# Editing a nanobody against a Mammaliicoccus sciuri regulator

The target is a SarA/SarZ/Rot-like helix-turn-helix transcriptional regulator from Mammaliicoccus sciuri, possibly just one domain of it.

Target sequence: MNIEEVLRQNNLLYQIEKELISELEIDLEDLNIIKQVHGAESKVIELKDVFTKLKDKKGRLNIKTKTLYKRGLITKKRDIDDERKVILTIEDNQLEDVEILINYAEDIIKRYEQ

Starting nanobody: QVQLQESGGGLVQAGGSLRLSCAASGRTLSVLGMGWFRQAPGTEREFVAAIRTHSGITYYADSVKGRFTISIDKAKNTVYLQMNSLKPEDTAVYYCAAALGNPTSDNYQYWGQGTQVTVSS

In silico complex, binder last:
Amino acid sequence: MNIEEVLRQNNLLYQIEKELISELEIDLEDLNIIKQVHGAESKVIELKDVFTKLKDKKGRLNIKTKTLYKRGLITKKRDIDDERKVILTIEDNQLEDVEILINYAEDIIKRYEQ
Amino acid sequence: QVQLQESGGGLVQAGGSLRLSCAASGRTLSVLGMGWFRQAPGTEREFVAAIRTHSGITYYADSVKGRFTISIDKAKNTVYLQMNSLKPEDTAVYYCAAALGNPTSDNYQYWGQGTQVTVSS
């Protein structure tokens, strides 16, 4: 991969992110968080594991997870067995809306393929 | 997940006013937009007005600009359509709808049952 290809792909991601924000009020980091929770077993994942997978070095994802749960796209709660652990989940009553949002985001991304 | 109930329709004389209400219940936090559509017999459903639920930005079809006003009461999860200077061509079934994305797109996932508005000459 050369410099021109890197710059082209960066511009592509920038355009995709602009449309995600315009259409869904989420950016790529928001989408990545949603995908991590949606892809987890039983739609449950520890917050620390999401930060580790996304390589969050400055705790920026705390603000994004708060925004997402205020929008009703994820649920944030303490673990039953260890109240020091924070978990993210997509509850059964959230799942349809989240899958509609994911499909919408995939359709947006497809516009930039070919 | 989101249930929508319209009310406030009825018979009104041309030049009159009506206020439609749409009460939203269920999981409304994910809703980014609320809109009103209408359908007269023998026509396609057409966009009337929409509002972004967080920012309050509003959108109107050209045919209703200056006569209709959309608003939202977030505490009641209710959207309103104030219809002034009504004309016979405004006669239709009015539907409330909710969008999980941009309300100016064909992106409405939840719909009410409709309420009849009839404007007599």

The site combines the target's Ser22 to Glu25, Arg71 to Leu73, and a helical face running from Asn93 to Tyr104. Numbering is sequential along each chain, with no antibody scheme, and edits always concern the binder. Every structure and binding outcome here is computed, not measured.

## Candidate 1

Q: Do Thr53 to Trp and Asn102 to Asp make the binder less effective?

A: Yes, predicted binding weakens, and the starting sequence remains the working design. Thr53 in CDR2 had no steady contact, while Asn102 in CDR3 hydrogen-bonded to target Glu23. The variant has no reliable pose. Aspartate may repel that glutamate, though tryptophan's bulk could also matter.

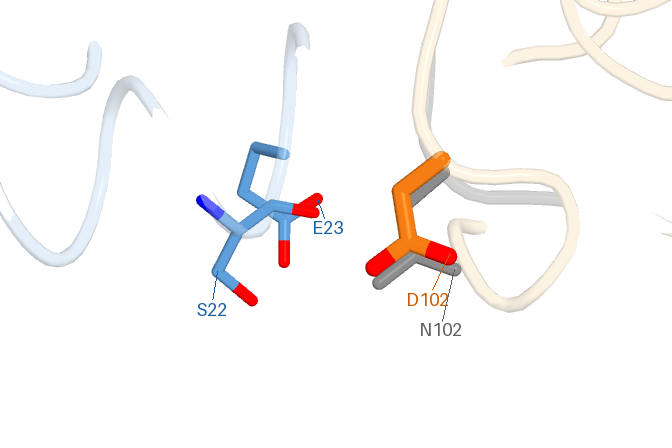
Asn102 to Asp, overlaid on the earlier pose near target Ser22 and Glu23, with the old side chain gray, the new orange and target residues blue. These views use one predicted model apiece and draw its polar contacts as dashes; a bond that most other predictions lack is treated as absent in the text.

## Candidate 2

Q: With Arg52 to Lys and Gly101 to Met, which way does binding move?

A: Upward in the prediction, so both edits are kept. In CDR2, Arg52 bonded to target Ser22's backbone and formed a salt bridge with Glu25; lysine only grazes Glu25. In CDR3, methionine rests against target Leu24 and Tyr104, adding hydrophobic contact that glycine could not supply and that may outweigh the loss. Binder Asn102 gains a bond to target Ser22, while binder Ser105 loses one to target Glu23.

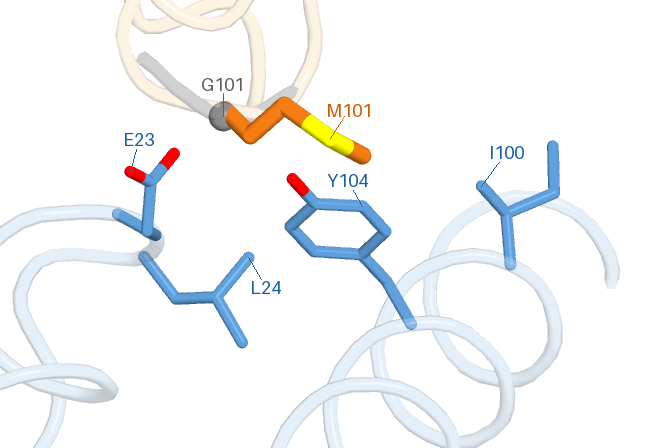
Gly101 to Met, with target Glu23, Leu24, Ile100 and Tyr104.

## Candidate 3

Q: Does Leu100 to Val leave affinity intact?

A: No, predicted affinity drops sharply, and leucine stays. This CDR3 residue lay against target Asp97 and Ile100. The shorter valine yields no dependable pose here, so its contacts cannot explain the drop.

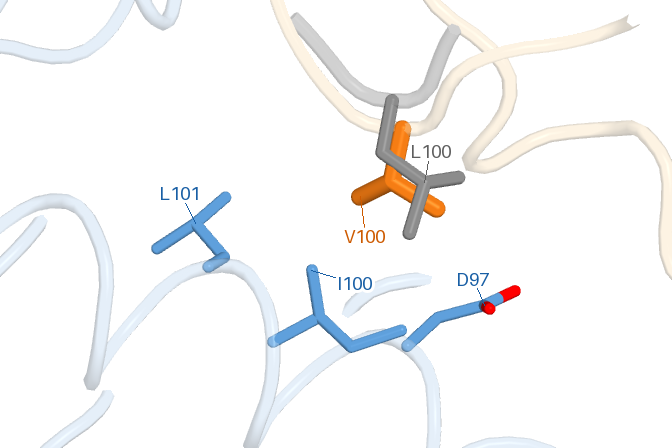
Leu100 to Val, with target Asp97, Ile100 and Leu101.

## Candidate 4

Q: Does binding drop with Thr53 to Val?

A: No, it is predicted to climb, and valine joins the working design. The edit swaps a hydroxyl for a methyl in CDR2. Neither residue steadily touches the target, so contacts leave the gain unexplained.

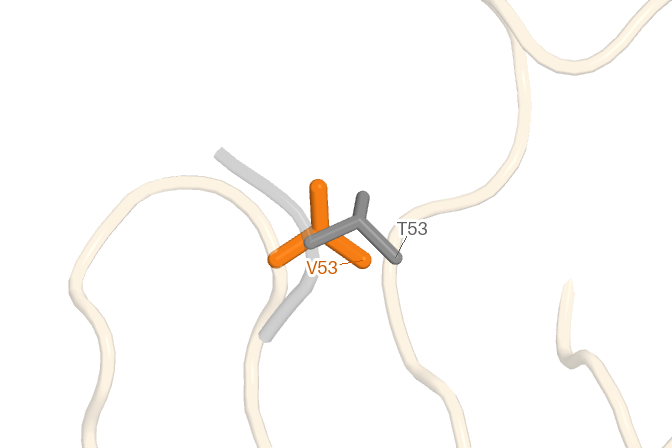
Thr53 to Val, with no target residue near enough to draw.

## Candidate 5

Q: Do Leu32 to Ser and Leu100 to Ile favour binding or disfavour it?

A: They strongly disfavour modelled binding and are discarded. Leu32 in CDR1 nestled against target Leu24, Glu25 and Arg71, a surface that small, polar serine probably cannot cover. Isoleucine also reshapes the side chain facing target Asp97 and Ile100. No convincing pose emerges, and either edit could be responsible.

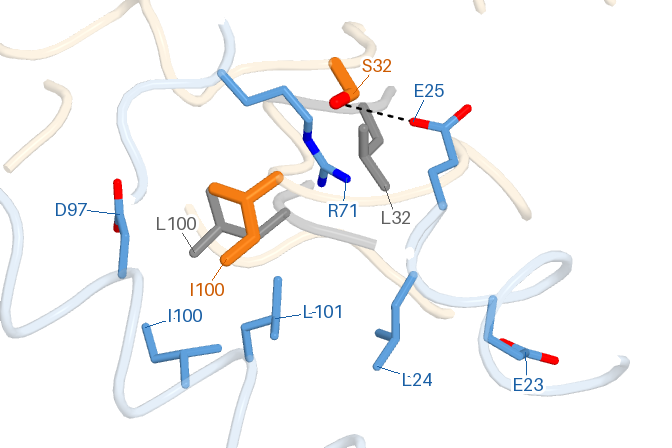
Leu100 to Ile and Leu32 to Ser, with target Leu24, Glu25, Arg71, Asp97 and Ile100.

## Candidate 6

Q: Do Ser30 to Arg and Met101 to Arg make the binder less effective?

A: Yes, far less by prediction, and neither is kept. Ser30 in CDR1 hydrogen-bonded to target Asp97 and Arg71's backbone, and Met101 leaned on target Tyr104. Long, charged arginines may crowd these spots, but the pose is too uncertain to tell.

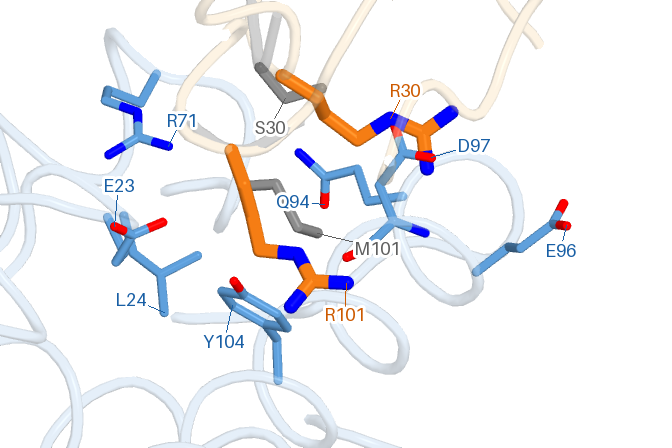
Ser30 to Arg and Met101 to Arg, overlaid on the earlier pose near target Leu24, Arg71, Asp97 and Tyr104.

## Candidate 7

Q: In which direction does Arg27 to Ser shift binding?

A: Predicted binding hardly shifts, and the working design keeps arginine. In CDR1, Arg27 lay along target Asn93 and Gln94. Serine instead hydrogen-bonds to Asn93's backbone, apparently an even trade.

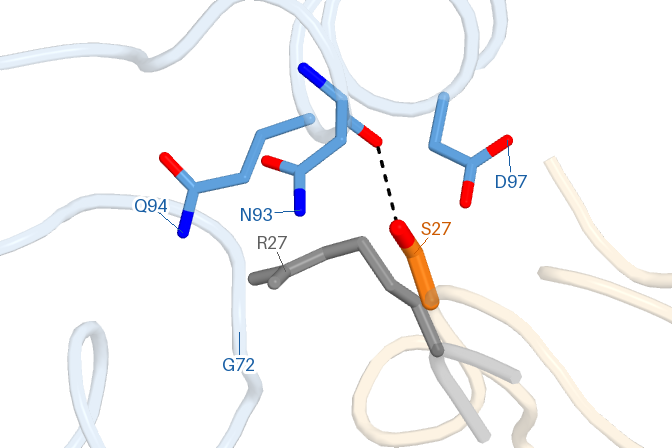
Arg27 to Ser, with target Gly72, Asn93, Gln94 and Asp97.

## Candidate 8

Q: Is affinity intact after Asp106 to Asn and Gln109 to Asp?

A: Predicted affinity actually increases, and both CDR3 edits carry forward. Position 106 has no steady contact either way. Gln109 touched target Ile100, whereas aspartate sits against target Tyr104 and hydrogen-bonds to it, a natural pairing of carboxylate and hydroxyl. Binder Met101 also gains contact with target Glu23 and Leu24, and binder Ser30 with target Asp97. The new bond plausibly helps, though neither edit is tested alone.

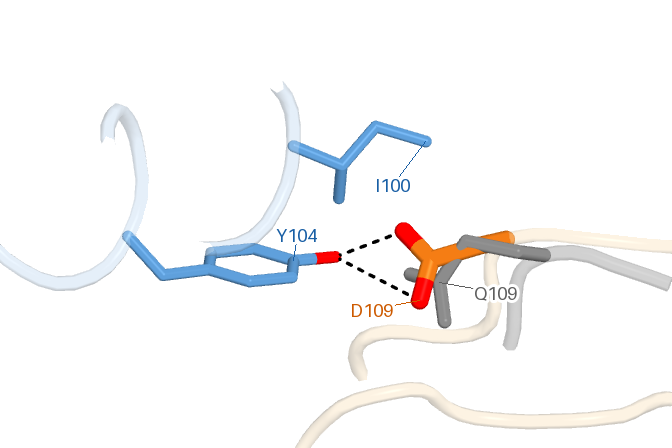
Gln109 to Asp, with target Ile100 and Tyr104.

## Candidate 9

Q: Does binding drop with Leu29 to Arg and Lys52 to Arg?

A: Yes, steeply in the model, so both are set aside. Leu29 in CDR1 touched target Gly72, while Lys52 had no steady contact at this stage. No trustworthy pose results. Arg52 was compatible with the starting pose, so one suspect is the new positive charge at 29, near target Lys70 and Arg71.

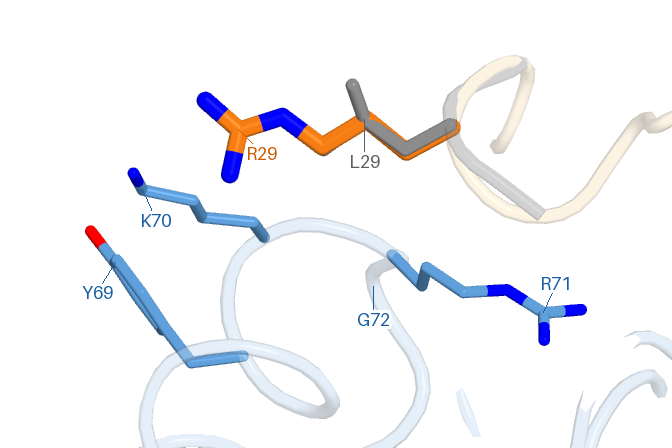
Leu29 to Arg, overlaid on the earlier pose near target Tyr69, Lys70, Arg71 and Gly72.

## Candidate 10

Q: Do His54 to Ser and Asp109 to Gly help binding or hinder it?

A: They are predicted to hinder it greatly, and the working design stands. His54 in CDR2 only brushed target Glu25. Glycine removes the side chain bonded to target Tyr104 and may loosen CDR3, which could explain the uncertain pose, though serine may contribute.

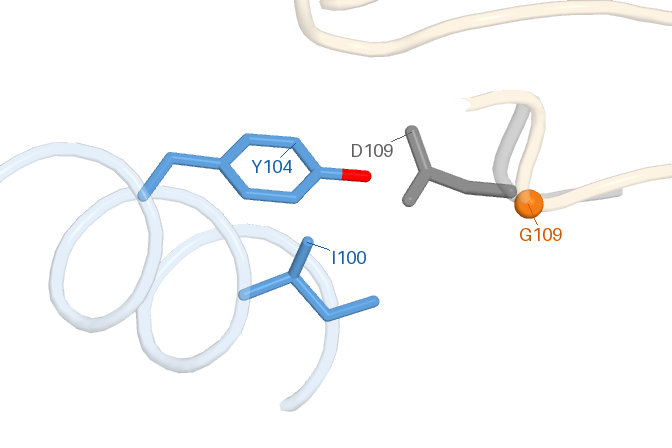
Asp109 to Gly, with target Ile100 and Tyr104.

## Candidate 11

Q: On the current working design, does Leu100 to Val make the binder less effective?

A: No, it is predicted to be more effective, and valine is adopted. Leucine touched target Asp97 and Ile100; valine settles against Ile100, Leu101 and Tyr104, a more hydrophobic setting. Binder Arg27 gains salt bridges to target Glu96 and Asp97, and binder Ser30's backbone bonds to Asp97. Binder Gln1, Arg27 and Leu29 lose contact with target Asn93, Gln94 and Gly72 respectively.

The same edit fared badly in candidate 3, before Val53, Asn106 and Asp109 were present, so its value appears to depend on one or more of them.

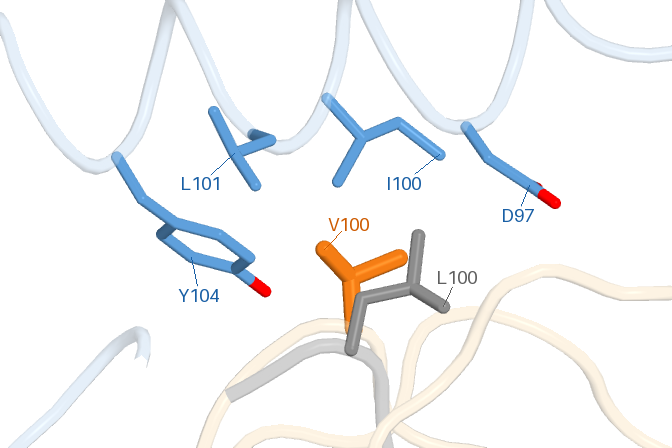
Leu100 to Val, with target Asp97, Ile100, Leu101 and Tyr104.

## Candidate 12

Q: Which way does binding go with Val100 to Leu and Asp109 to Gln?

A: Far downward in the prediction, so valine and aspartate remain. Leucine returns to target Asp97 and Ile100, and glutamine touches only Ile100, so both positions lose target Tyr104. Binder Ser30 regains its earlier bonds, but binder Arg27's salt bridges disappear, suggesting that these CDR3 residues influence how CDR1 sits.

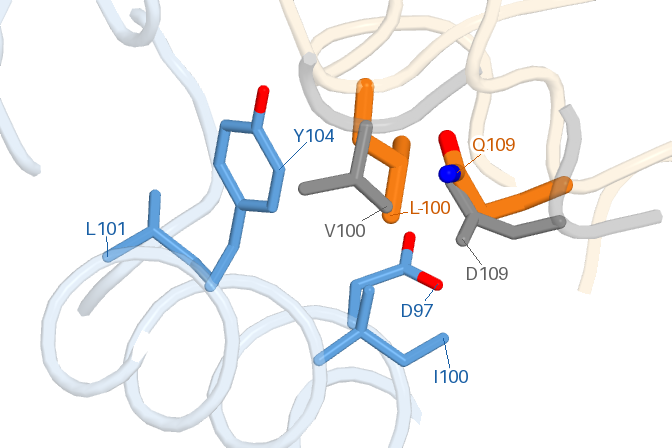
Val100 to Leu and Asp109 to Gln, with target Asp97, Ile100, Leu101 and Tyr104.

## Candidate 13

Q: Do Ser30 to Asn and Tyr110 to Gln leave affinity intact?

A: No, computed affinity falls heavily, and neither is retained. Ser30 fitted among target Arg71, Gly72 and Asp97, where asparagine may be too large. Tyr110 in CDR3 covered target Glu96, Asp97 and Ile100 and hydrogen-bonded to Asp97; glutamine lacks its broad ring. The variant has no credible pose.

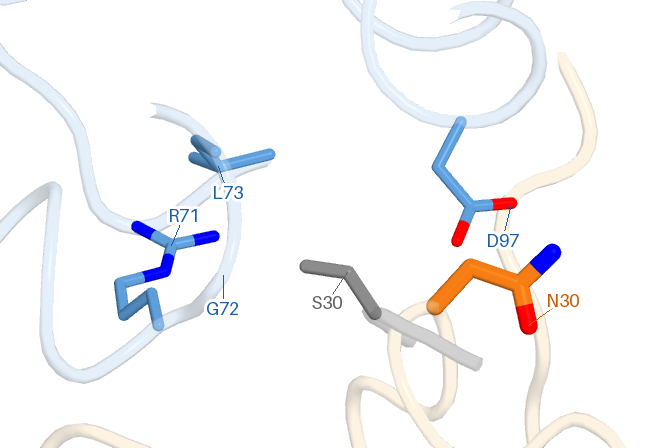
Ser30 to Asn, with target Arg71, Gly72, Leu73 and Asp97.

## Candidate 14

Q: Does binding drop with Leu29 to Asn and Asp109 to Met?

A: Yes, the predicted drop is large, and both are left behind. Leu29 only skimmed target Asp97, though it may support its own loop. Methionine cannot reproduce aspartate's hydrogen bond to target Tyr104. With the pose unresolved, either could matter.

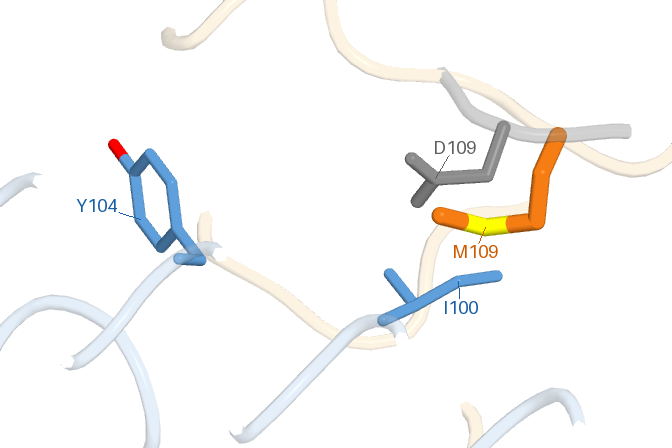
Asp109 to Met, with target Ile100 and Tyr104.

## Candidate 15

Q: Do Leu32 to Ile and Tyr110 to Glu favour binding or disfavour it?

A: They heavily disfavour predicted binding and are not adopted. Isoleucine branches closer to the backbone and may fit target Leu24, Glu25 and Arg71 differently. Glutamate replaces tyrosine's ring with a negative charge beside target Glu96 and Asp97, inviting repulsion. The model finds no secure pose.

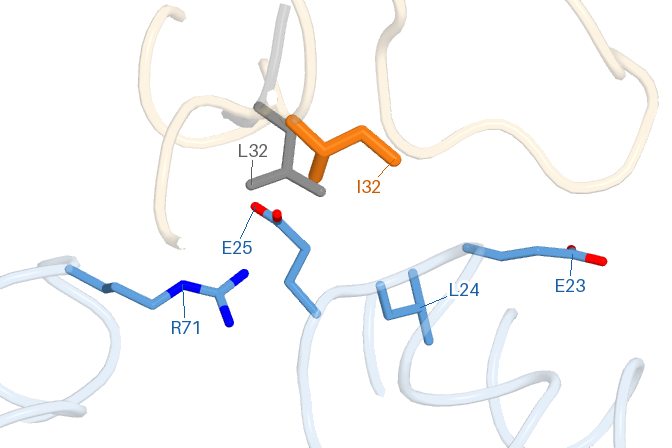
Leu32 to Ile, with target Glu23, Leu24, Glu25 and Arg71.

## Candidate 16

Q: Do Leu32 to Trp and Met101 to Phe make the binder less effective?

A: Yes, much less in the model, leaving the working design unchanged. Both original side chains touched target Leu24, with Met101 also reaching target Glu23 and Tyr104. Rigid rings may overfill this shared space, though there is no reliable pose to confirm it.

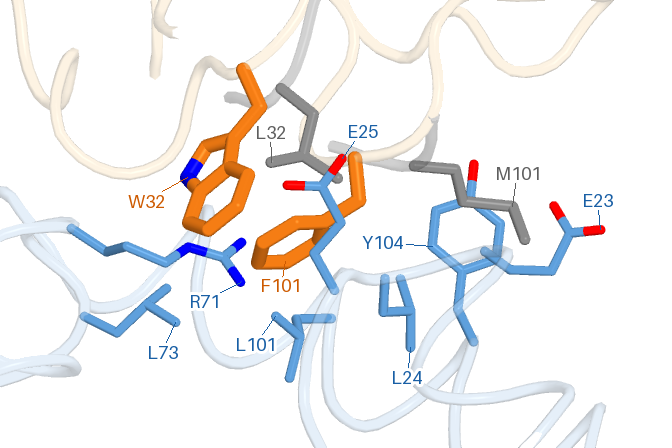
Leu32 to Trp and Met101 to Phe, overlaid on the earlier pose near target Glu23, Leu24, Arg71 and Tyr104.

## What this target wants

The best design is candidate 11, with a confidently modelled interface and far better predicted binding than the start. It carries Arg52 to Lys, Thr53 to Val, Leu100 to Val, Gly101 to Met, Asp106 to Asn and Gln109 to Asp.

Final sequence: QVQLQESGGGLVQAGGSLRLSCAASGRTLSVLGMGWFRQAPGTEREFVAAIKVHSGITYYADSVKGRFTISIDKAKNTVYLQMNSLKPEDTAVYYCAAAVMNPTSNNYDYWGQGTQVTVSS

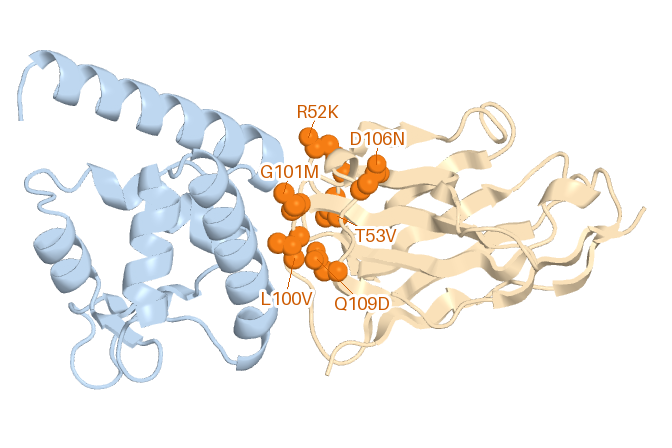
The final complex, with the target pale blue, the binder pale orange and side chains changed from the start as orange spheres.

The predictions favour aliphatic side chains at binder positions 32, 100 and 101: leucine, valine and methionine together cover target Leu24, Ile100, Leu101 and Tyr104. Valine is favoured only in the later background, which includes binder Asp109 bonded to Tyr104.

Around this core, they favour polar partners for the target's acids. Binder Ser30 and Tyr110 hydrogen-bond to target Asp97, and neutral binder Asn102 holds the target backbone at Ser22 and Glu23. In the final model, binder Arg27 forms salt bridges with target Glu96 and Asp97, and binder Lys52 with target Glu25.

The predictions argue against negative charge at binder positions 102 and 110, larger residues at 30, arginine or phenylalanine at 101, and replacing Leu29, Leu32 or Asp109. These cautions all come from paired edits, so each is tentative.